# Substitutions in a minibinder against a PIN family toxin

The target is the PIN family toxin component of a toxin-antitoxin system from Chryseotalea sp. WA131a. The site is a mostly helical surface where nonpolar side chains lie among acidic and basic ones.

Target sequence: MMKRNFFVFDTNALISAFLVKNSTSDKAFRKAIERGALAISEAAITEFLEVLWRPKFDAYFTPEERIEIIKEVERYAVTFSASEHINASTDPDDNLFLELALAANADCIISGDPHLRTLHPFRGIPIYSASDFLRLF

Starting binder, 68 residues: MRRLLRRFADLDPRYQGLLEQFMEIFGNPRIFERFAPILERYRRRRRRRRRFRRRRRRRFRRRRRRRR

Folding the sequences together gives this model.
């Protein structure tokens, strides 16, 4: 298996990819899996599952659709085990993505979260919005 | 994992099938243990909404239930 590029999506960026067909987030996800693979960790997938099943998404996804989303993400993902503890963001939910990106030696993090975006670049790893990712890669 | 499946033994086949599909995707007991409570919370809120709506309609037609 040849995986030359690894991309980290924060949870909201990843869920957004499945909300609206042909959205900026959908296009970013498709480009990422065309150019390489998603990087995930146990912490990242656990947060993804927790958020995907919140009541606010009941209007958008059936349970069956949520399972299909999970299958799609897992299909294109490579799992990494983060060992370094990072305290770069005041939001602990953000630090798990920074830890993952370091473990994967990721090519970038895709996030719309201003807390993550202000850390760009993080130890040489770019943090892009979905639209910046589409423009620059 | 079988102990968690027994906890859901009275689920309708739809939710049992979803849980089985999830187990096949990851095959990791730790991730499965984190997902099972998520699905249970989802199931409870969907059953509560269905029972609440049905009880309200039947109560208004038959005057058997308290109002809120």
């Amino acid at each position: 298996m040849m995986k030359r590029n690894f991309f980290v999506f924060d949870t909201n960026a990843l869920i957004s990819a499945f909300l609206v067909k042909n959205s900026t987030s959908d296009k970013a996800f498709r480009k990422a899996i065309e150019r390489g693979a998603l990087a995930i960790s146990e912490a990242a997938i656990t947060e993804f599952l927790e958020v995907l099943w919140r009541p606010k998404f009941d209007a958008y996804f059936t349970p069956e659709e949520r399972i299909e989303i999970i299958k799609e993400v897992e299909r294109y993902a490579v799992t990494f085990s983060a060992s370094e503890h990072i305290n770069a963001s005041t939001d602990p939910d953000d630090n798990l993505f920074l830890e993952l990106a370091l473990a994967a030696n990721a090519d970038c993090i895709i996030s719309g979260d201003p807390h993550l975006r202000t850390l760009h670049p993080f130890r040489g790893i770019p943090i892009y919005s979905a639209s910046d990712f589409l423009r620059l890669f | 994992m079988r102990r968690l499946l027994r906890r859901f033994a009275d689920l309708d086949p739809r939710y049992q099938g979803l849980l089985e599909q999830f187990m096949e995707i990851f095959g990791n007991p730790r991730i499965f243990e984190r997902f099972a409570p998520i699905l249970e919370r989802y199931r409870r809120r969907r059953r509560r909404r269905r029972r609440f709506r049905r009880r309200r309609r039947r109560r208004f037609r038959r005057r058997r239930r308290r109002r809120r």

One side of the site runs from target E42 through L49 and W53 to D58, and the other from P63 through I67 and I70 to E74. The binder meets it mainly with helices 2 and 3. All structures and all effects on binding come from a predictive model, and none is measured. Each mutant carries one binder substitution and is compared with the baseline, the best design up to that point.

## The charged edges and the face of helix 2

R30→D is predicted to bind more weakly than the starting design. In the baseline, R30 of binder helix 3 forms a salt bridge with target E42. Aspartate puts a negative charge where that glutamate had a positive partner, a likely source of repulsion. The model cannot place the mutant with confidence, and R30 stays.

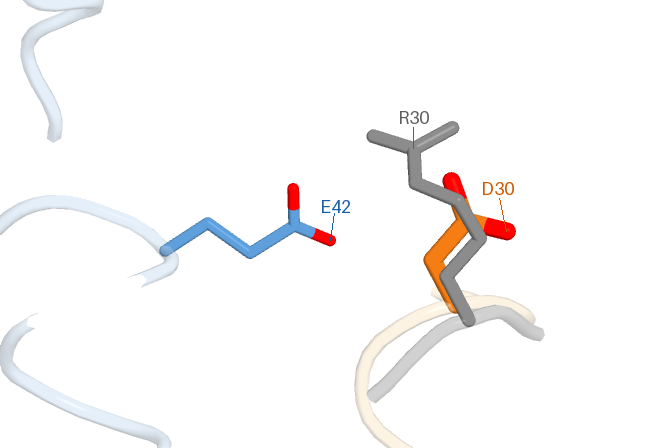
R30→D beside target E42, with the old side chain in gray, the new one in orange and target residues in blue. Throughout, dashed lines are the polar contacts of just the one model drawn; the text goes by what most predictions agree on, which may be fewer bonds.

With F22→L in helix 2, the binder is predicted to bind more weakly. The phenylalanine rests against target L49, whereas the leucine meets target I70 in a shifted pose. Binder Y15 and F26 pick up contacts with target P63 and L49, but binder L18, Q21 and F26 lose theirs with target E64, I67 and E74, respectively. Leucine is also nonpolar, so the size and shape of the ring probably matter here.

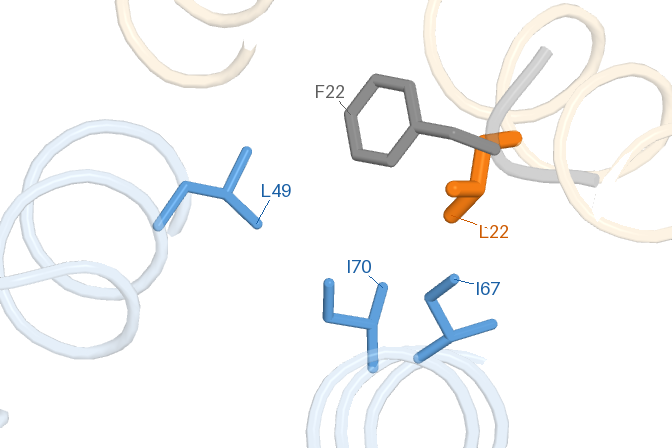
F22→L with target L49, I67 and I70.

The R45→Y mutant is predicted to bind far more weakly. From helix 3, the arginine hydrogen-bonds to the backbone of target W53, lies against P55 and forms a salt bridge with D58, although it also sits near the like charge of target R66. No reliable pose emerges with tyrosine. Losing the salt bridge and the reach to the backbone apparently outweighs any relief from that repulsion.

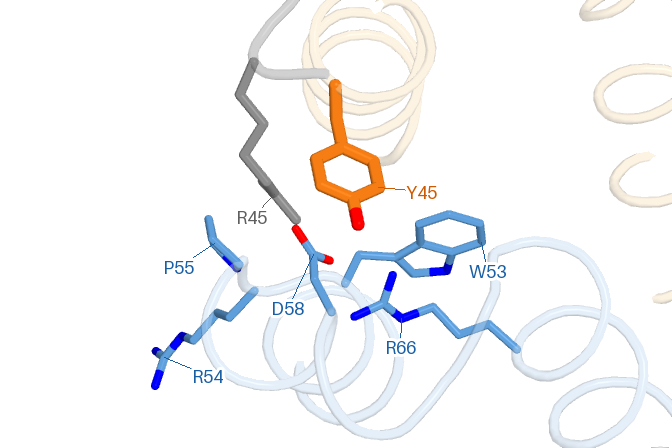
R45→Y with target W53, R54, P55, D58 and R66.

I25→E, in helix 2, is also predicted to bind far more weakly. The isoleucine fits against target I70, K71 and E74. Glutamate could in principle pair with K71, but it also brings a charge against nonpolar I70 and close to acidic E74, which may explain why its placement is uncertain. The starting design remains the baseline.

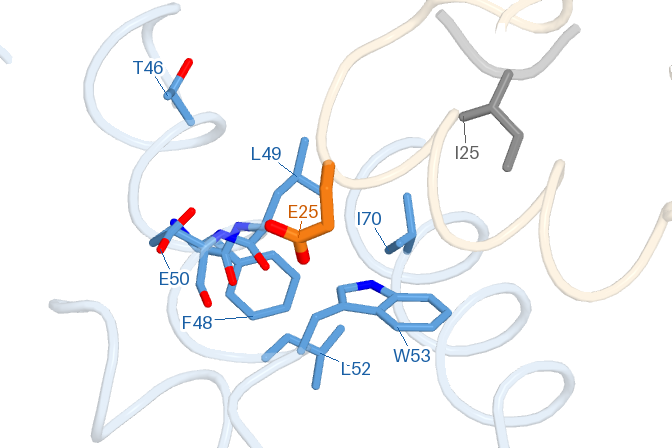
I25→E laid onto the earlier design's pose, with target residues including L49, W53 and I70.

## Helix 3 and the tail beyond it

R46→H is predicted to bind more tightly. The arginine in helix 3 only grazes target D58, whereas histidine sits against it and forms a hydrogen bond. Binder F22 also gains a contact with target I67. The shorter, less flexible side chain seems to present its donor at a better distance from the carboxylate. H46 is carried forward in the new baseline.

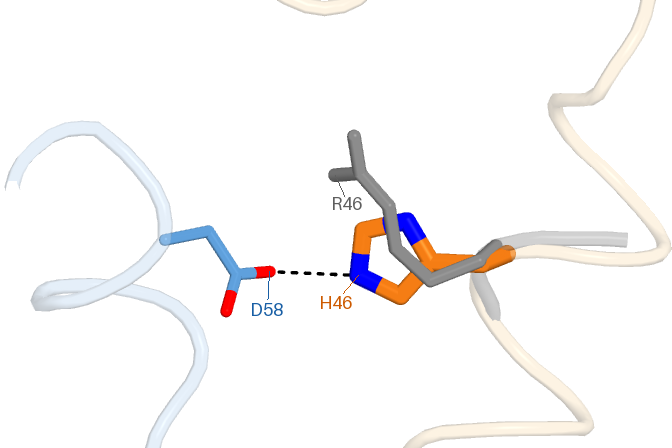
R46→H beside target D58.

One turn earlier, the Y42→N mutant is predicted to bind far more weakly. The tyrosine touches both target W53 and P63, linking the two sides of the site. Asparagine is probably too short and polar to cover these two rings, and the model finds no dependable arrangement for the complex.

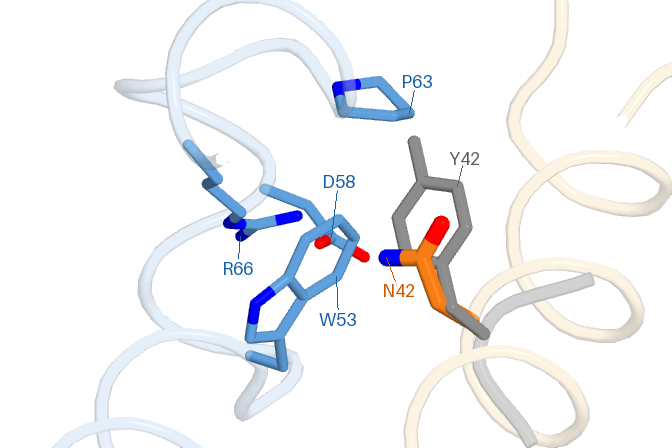
Y42→N with target W53, D58, P63 and R66.

R62→F, in the binder's tail, leaves predicted binding about the same. The arginine has no consistent partner, while the phenylalanine reaches target F18, F29 and E72, outside the main site. Added contact from a presumably mobile tail thus brings no evident benefit, and the substitution is not kept.

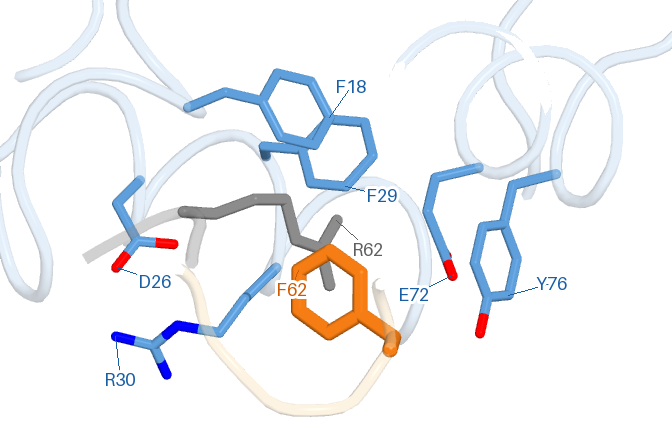
R62→F with target residues including F18, F29 and E72, the old binder laid onto the new pose.

## The loops and the middle of helix 3

The G27→P mutant is predicted to bind more tightly. Neither residue makes a lasting contact with the target from this loop between helices 2 and 3. The pose shifts, however: neighboring binder F26 reaches target I40, while binder Q21 gives up its hydrogen bond to target K71. Proline restricts the backbone and may hold the loop in a shape that seats F26 better. P27 joins H46 in the baseline.

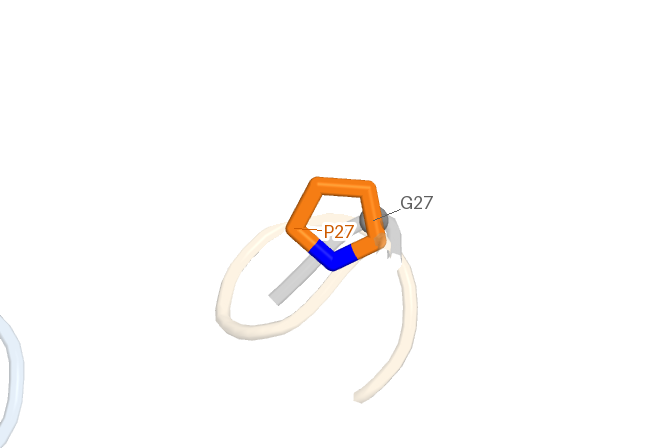
G27→P, with no target residue close enough to be drawn.

With F35→G, the binder is predicted to bind far more weakly. In the current baseline, this helix 3 ring lies against target L49, W53 and I67, at the nonpolar center of the site. Glycine removes the whole side chain and also tends to destabilize helices. Either effect could contribute, and the mutant has no well-defined pose.

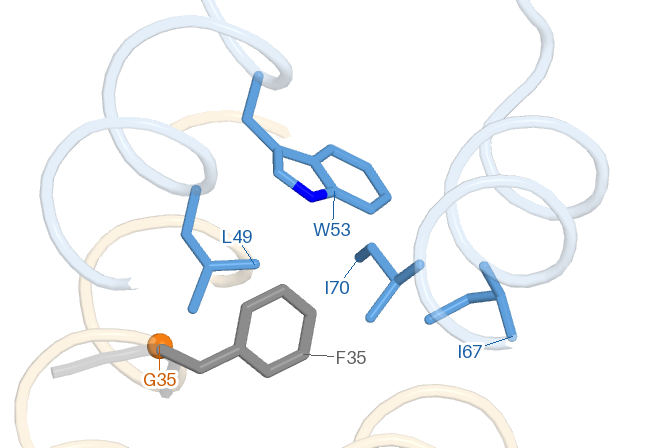
F35→G with target L49, W53, I67 and I70.

D12→P, in the loop before helix 2, is predicted to bind more tightly. Neither aspartate nor proline consistently touches the target, and no contact changes elsewhere, so the contacts do not explain the gain. A stiffer loop is one possibility. The baseline now carries P12, P27 and H46.

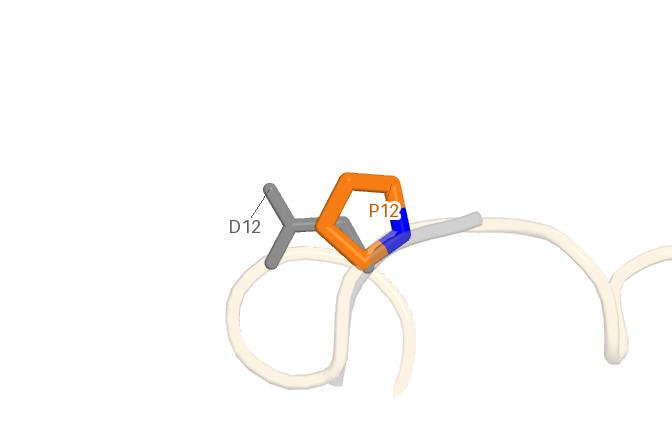
D12→P, with no target residue near enough to be shown.

Although it preserves the charge, R34→K in helix 3 is predicted to bind far more weakly. Both side chains touch target T46, and the differences appear elsewhere. Binder F26 trades target I40 and E74 for L49, and binder R14 leaves target P63. Binder Q21 and R41 gain hydrogen bonds to target K71 and the W53 backbone, respectively. Arginine's broad guanidinium group may support the baseline arrangement, but the local contact does not account for so large a loss.

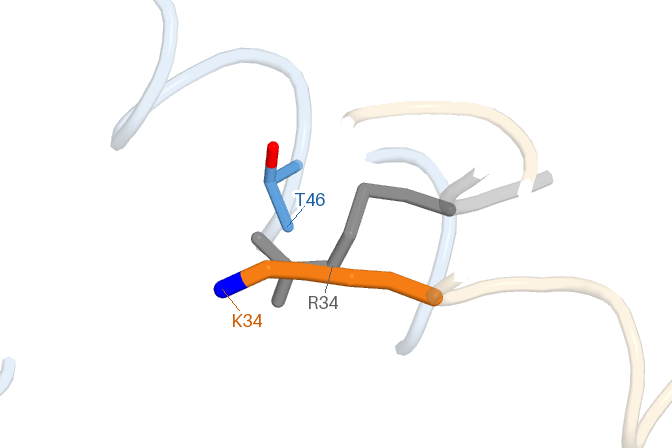
R34→K beside target T46.

## Helices 2 and 3 and the periphery

Q21→M makes essentially no difference to predicted binding. Glutamine and methionine both lie against target I67 from helix 2, which suggests that a side chain of this length serves whether its tip is polar or not. The baseline keeps Q21.

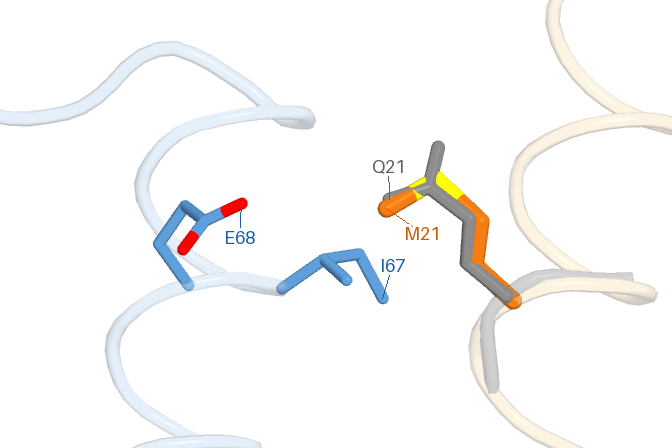
Q21→M with target I67 and E68.

The I25→Y mutant is predicted to bind more weakly. Tyrosine retains isoleucine's contacts with target K71 and E74 but loses I70. In the shifted pose, binder Q21 touches and hydrogen-bonds to target K71, while binder F22 loses target I67 and F26 loses target I40. The larger ring seems unable to settle where the compact, branched isoleucine does, with a cost to the neighboring nonpolar contacts.

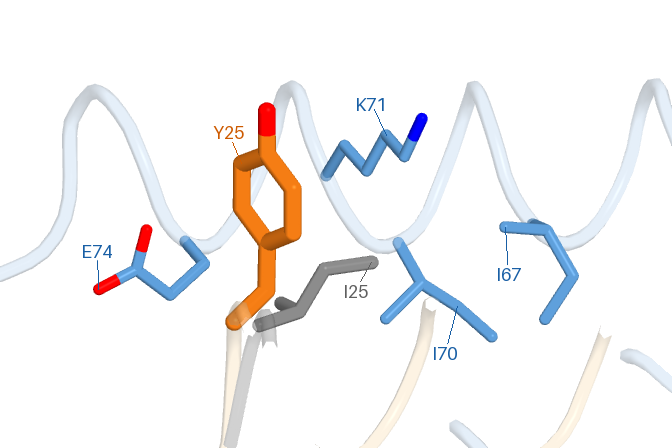
I25→Y with target I67, I70, K71 and E74.

Predicted binding is about unchanged by E33→D. Neither acid has a stable target contact from this helix 3 position, so shortening the side chain plausibly matters little. Binder H46 rests more closely against target D58, without a clear benefit, and E33 stays.

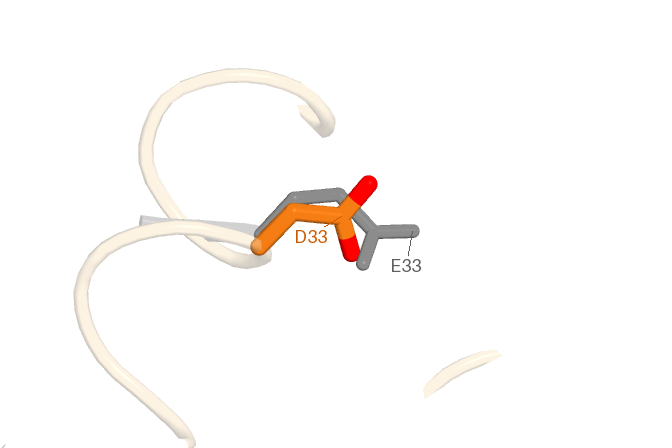
E33→D, with no target residue within drawing range.

I38→H, also in helix 3, is predicted to bind far more weakly. The isoleucine covers target L49, E50 and W53. Histidine keeps only W53, though it adds a hydrogen bond to that residue's backbone. The pose shifts: binder F26 moves from target I40 and E74 to L49, binder Y15 replaces R14 against target P63, and binder Q21 hydrogen-bonds to target K71. The new polar interactions appear to be a poor exchange for the isoleucine's nonpolar fit.

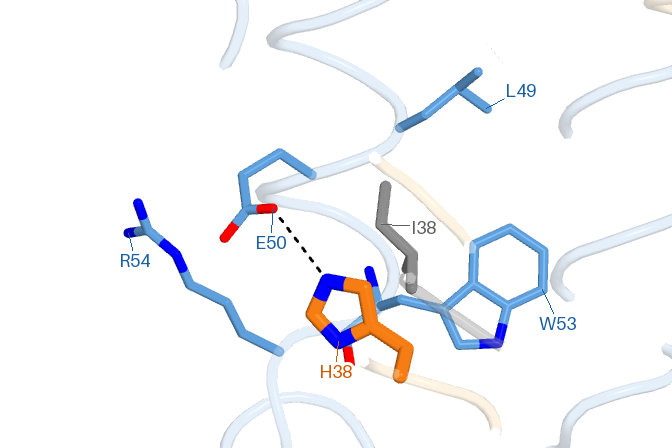
I38→H with target L49, E50, W53 and R54.

With I25→Q, the binder is predicted to bind more weakly. Of the isoleucine's three target partners, glutamine keeps K71 and loses I70 and E74. The pose shifts, and binder F26 leaves target I40 as H46 settles against target D58. Together with the glutamate and tyrosine mutants, this suggests that the position needs a compact nonpolar side chain that reaches I70. The larger penalty for glutamate may reflect its charge.

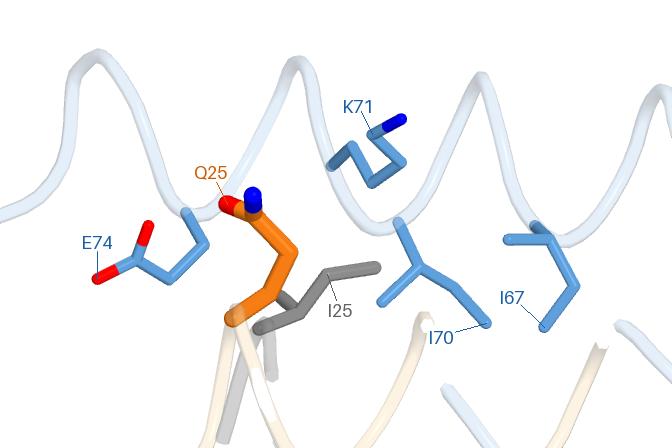
I25→Q with target I67, I70, K71 and E74.

R66→F, near the end of the binder's tail, is predicted to bind about as tightly as the baseline. The pose shifts, but neither side chain engages the target consistently, which fits the lack of effect. The substitution is not carried forward.

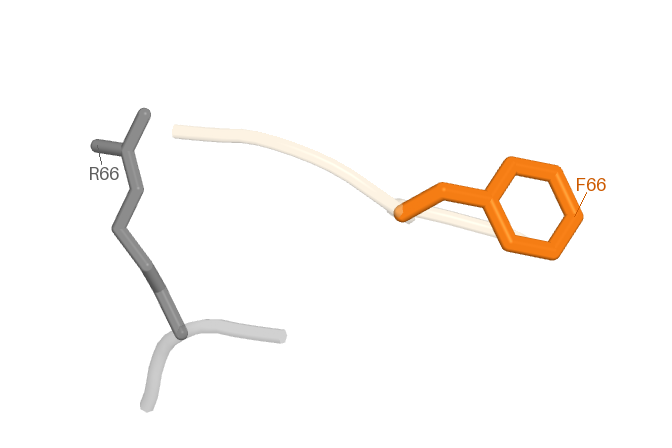
R66→F with the old binder laid onto the new pose and no target residue close enough to be drawn.

## The interface as a whole

The best design combines D12→P, G27→P and R46→H. It is predicted to bind far more tightly than the starting design, and its interface is modelled with confidence.

Final binder: MRRLLRRFADLPPRYQGLLEQFMEIFPNPRIFERFAPILERYRRRHRRRRRFRRRRRRRFRRRRRRRR

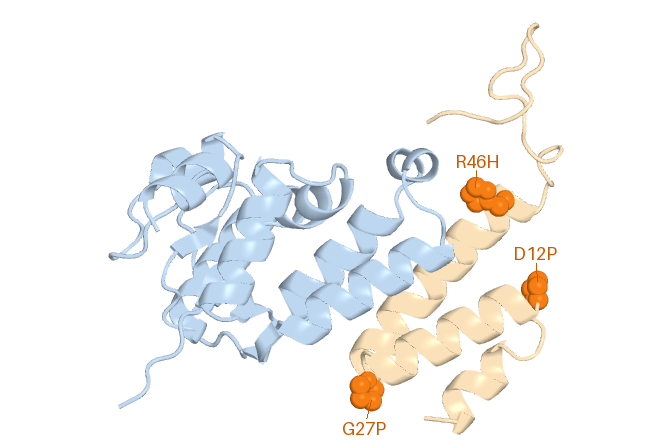
The whole final complex, with the target in pale blue, the binder in pale orange and the side chains that differ from the start as orange spheres.

The predictions favor close nonpolar coverage of target L49, W53, P63, I67 and I70. On the binder, that means aromatic rings at F22, F35 and Y42, and compact, branched side chains at I25 and I38. Binder L18, F26, I31 and L39 extend this surface, although no mutant tests them directly. The Q21 hydrogen bond to target K71 appears dispensable.

Around this center, the predictions favor positive charges or hydrogen-bond donors facing the target's acids: binder R30 at target E42, and binder R45 and H46 at target D58. Binder R14 and R41 form further, untested salt bridges with target E64 and E50. Arginine is preferred to lysine at binder position 34, beside target T46, and proline is favored at loop positions 12 and 27, perhaps for its rigidity.

The changes to avoid, by the same predictions, are smaller side chains in place of the central rings, polar or bulkier replacements for I25 and I38, an acid facing target E42, and loss of the R45 interactions. Phenylalanine in the tail offers no predicted gain, and new hydrogen bonds do not appear to compensate for disturbed nonpolar packing.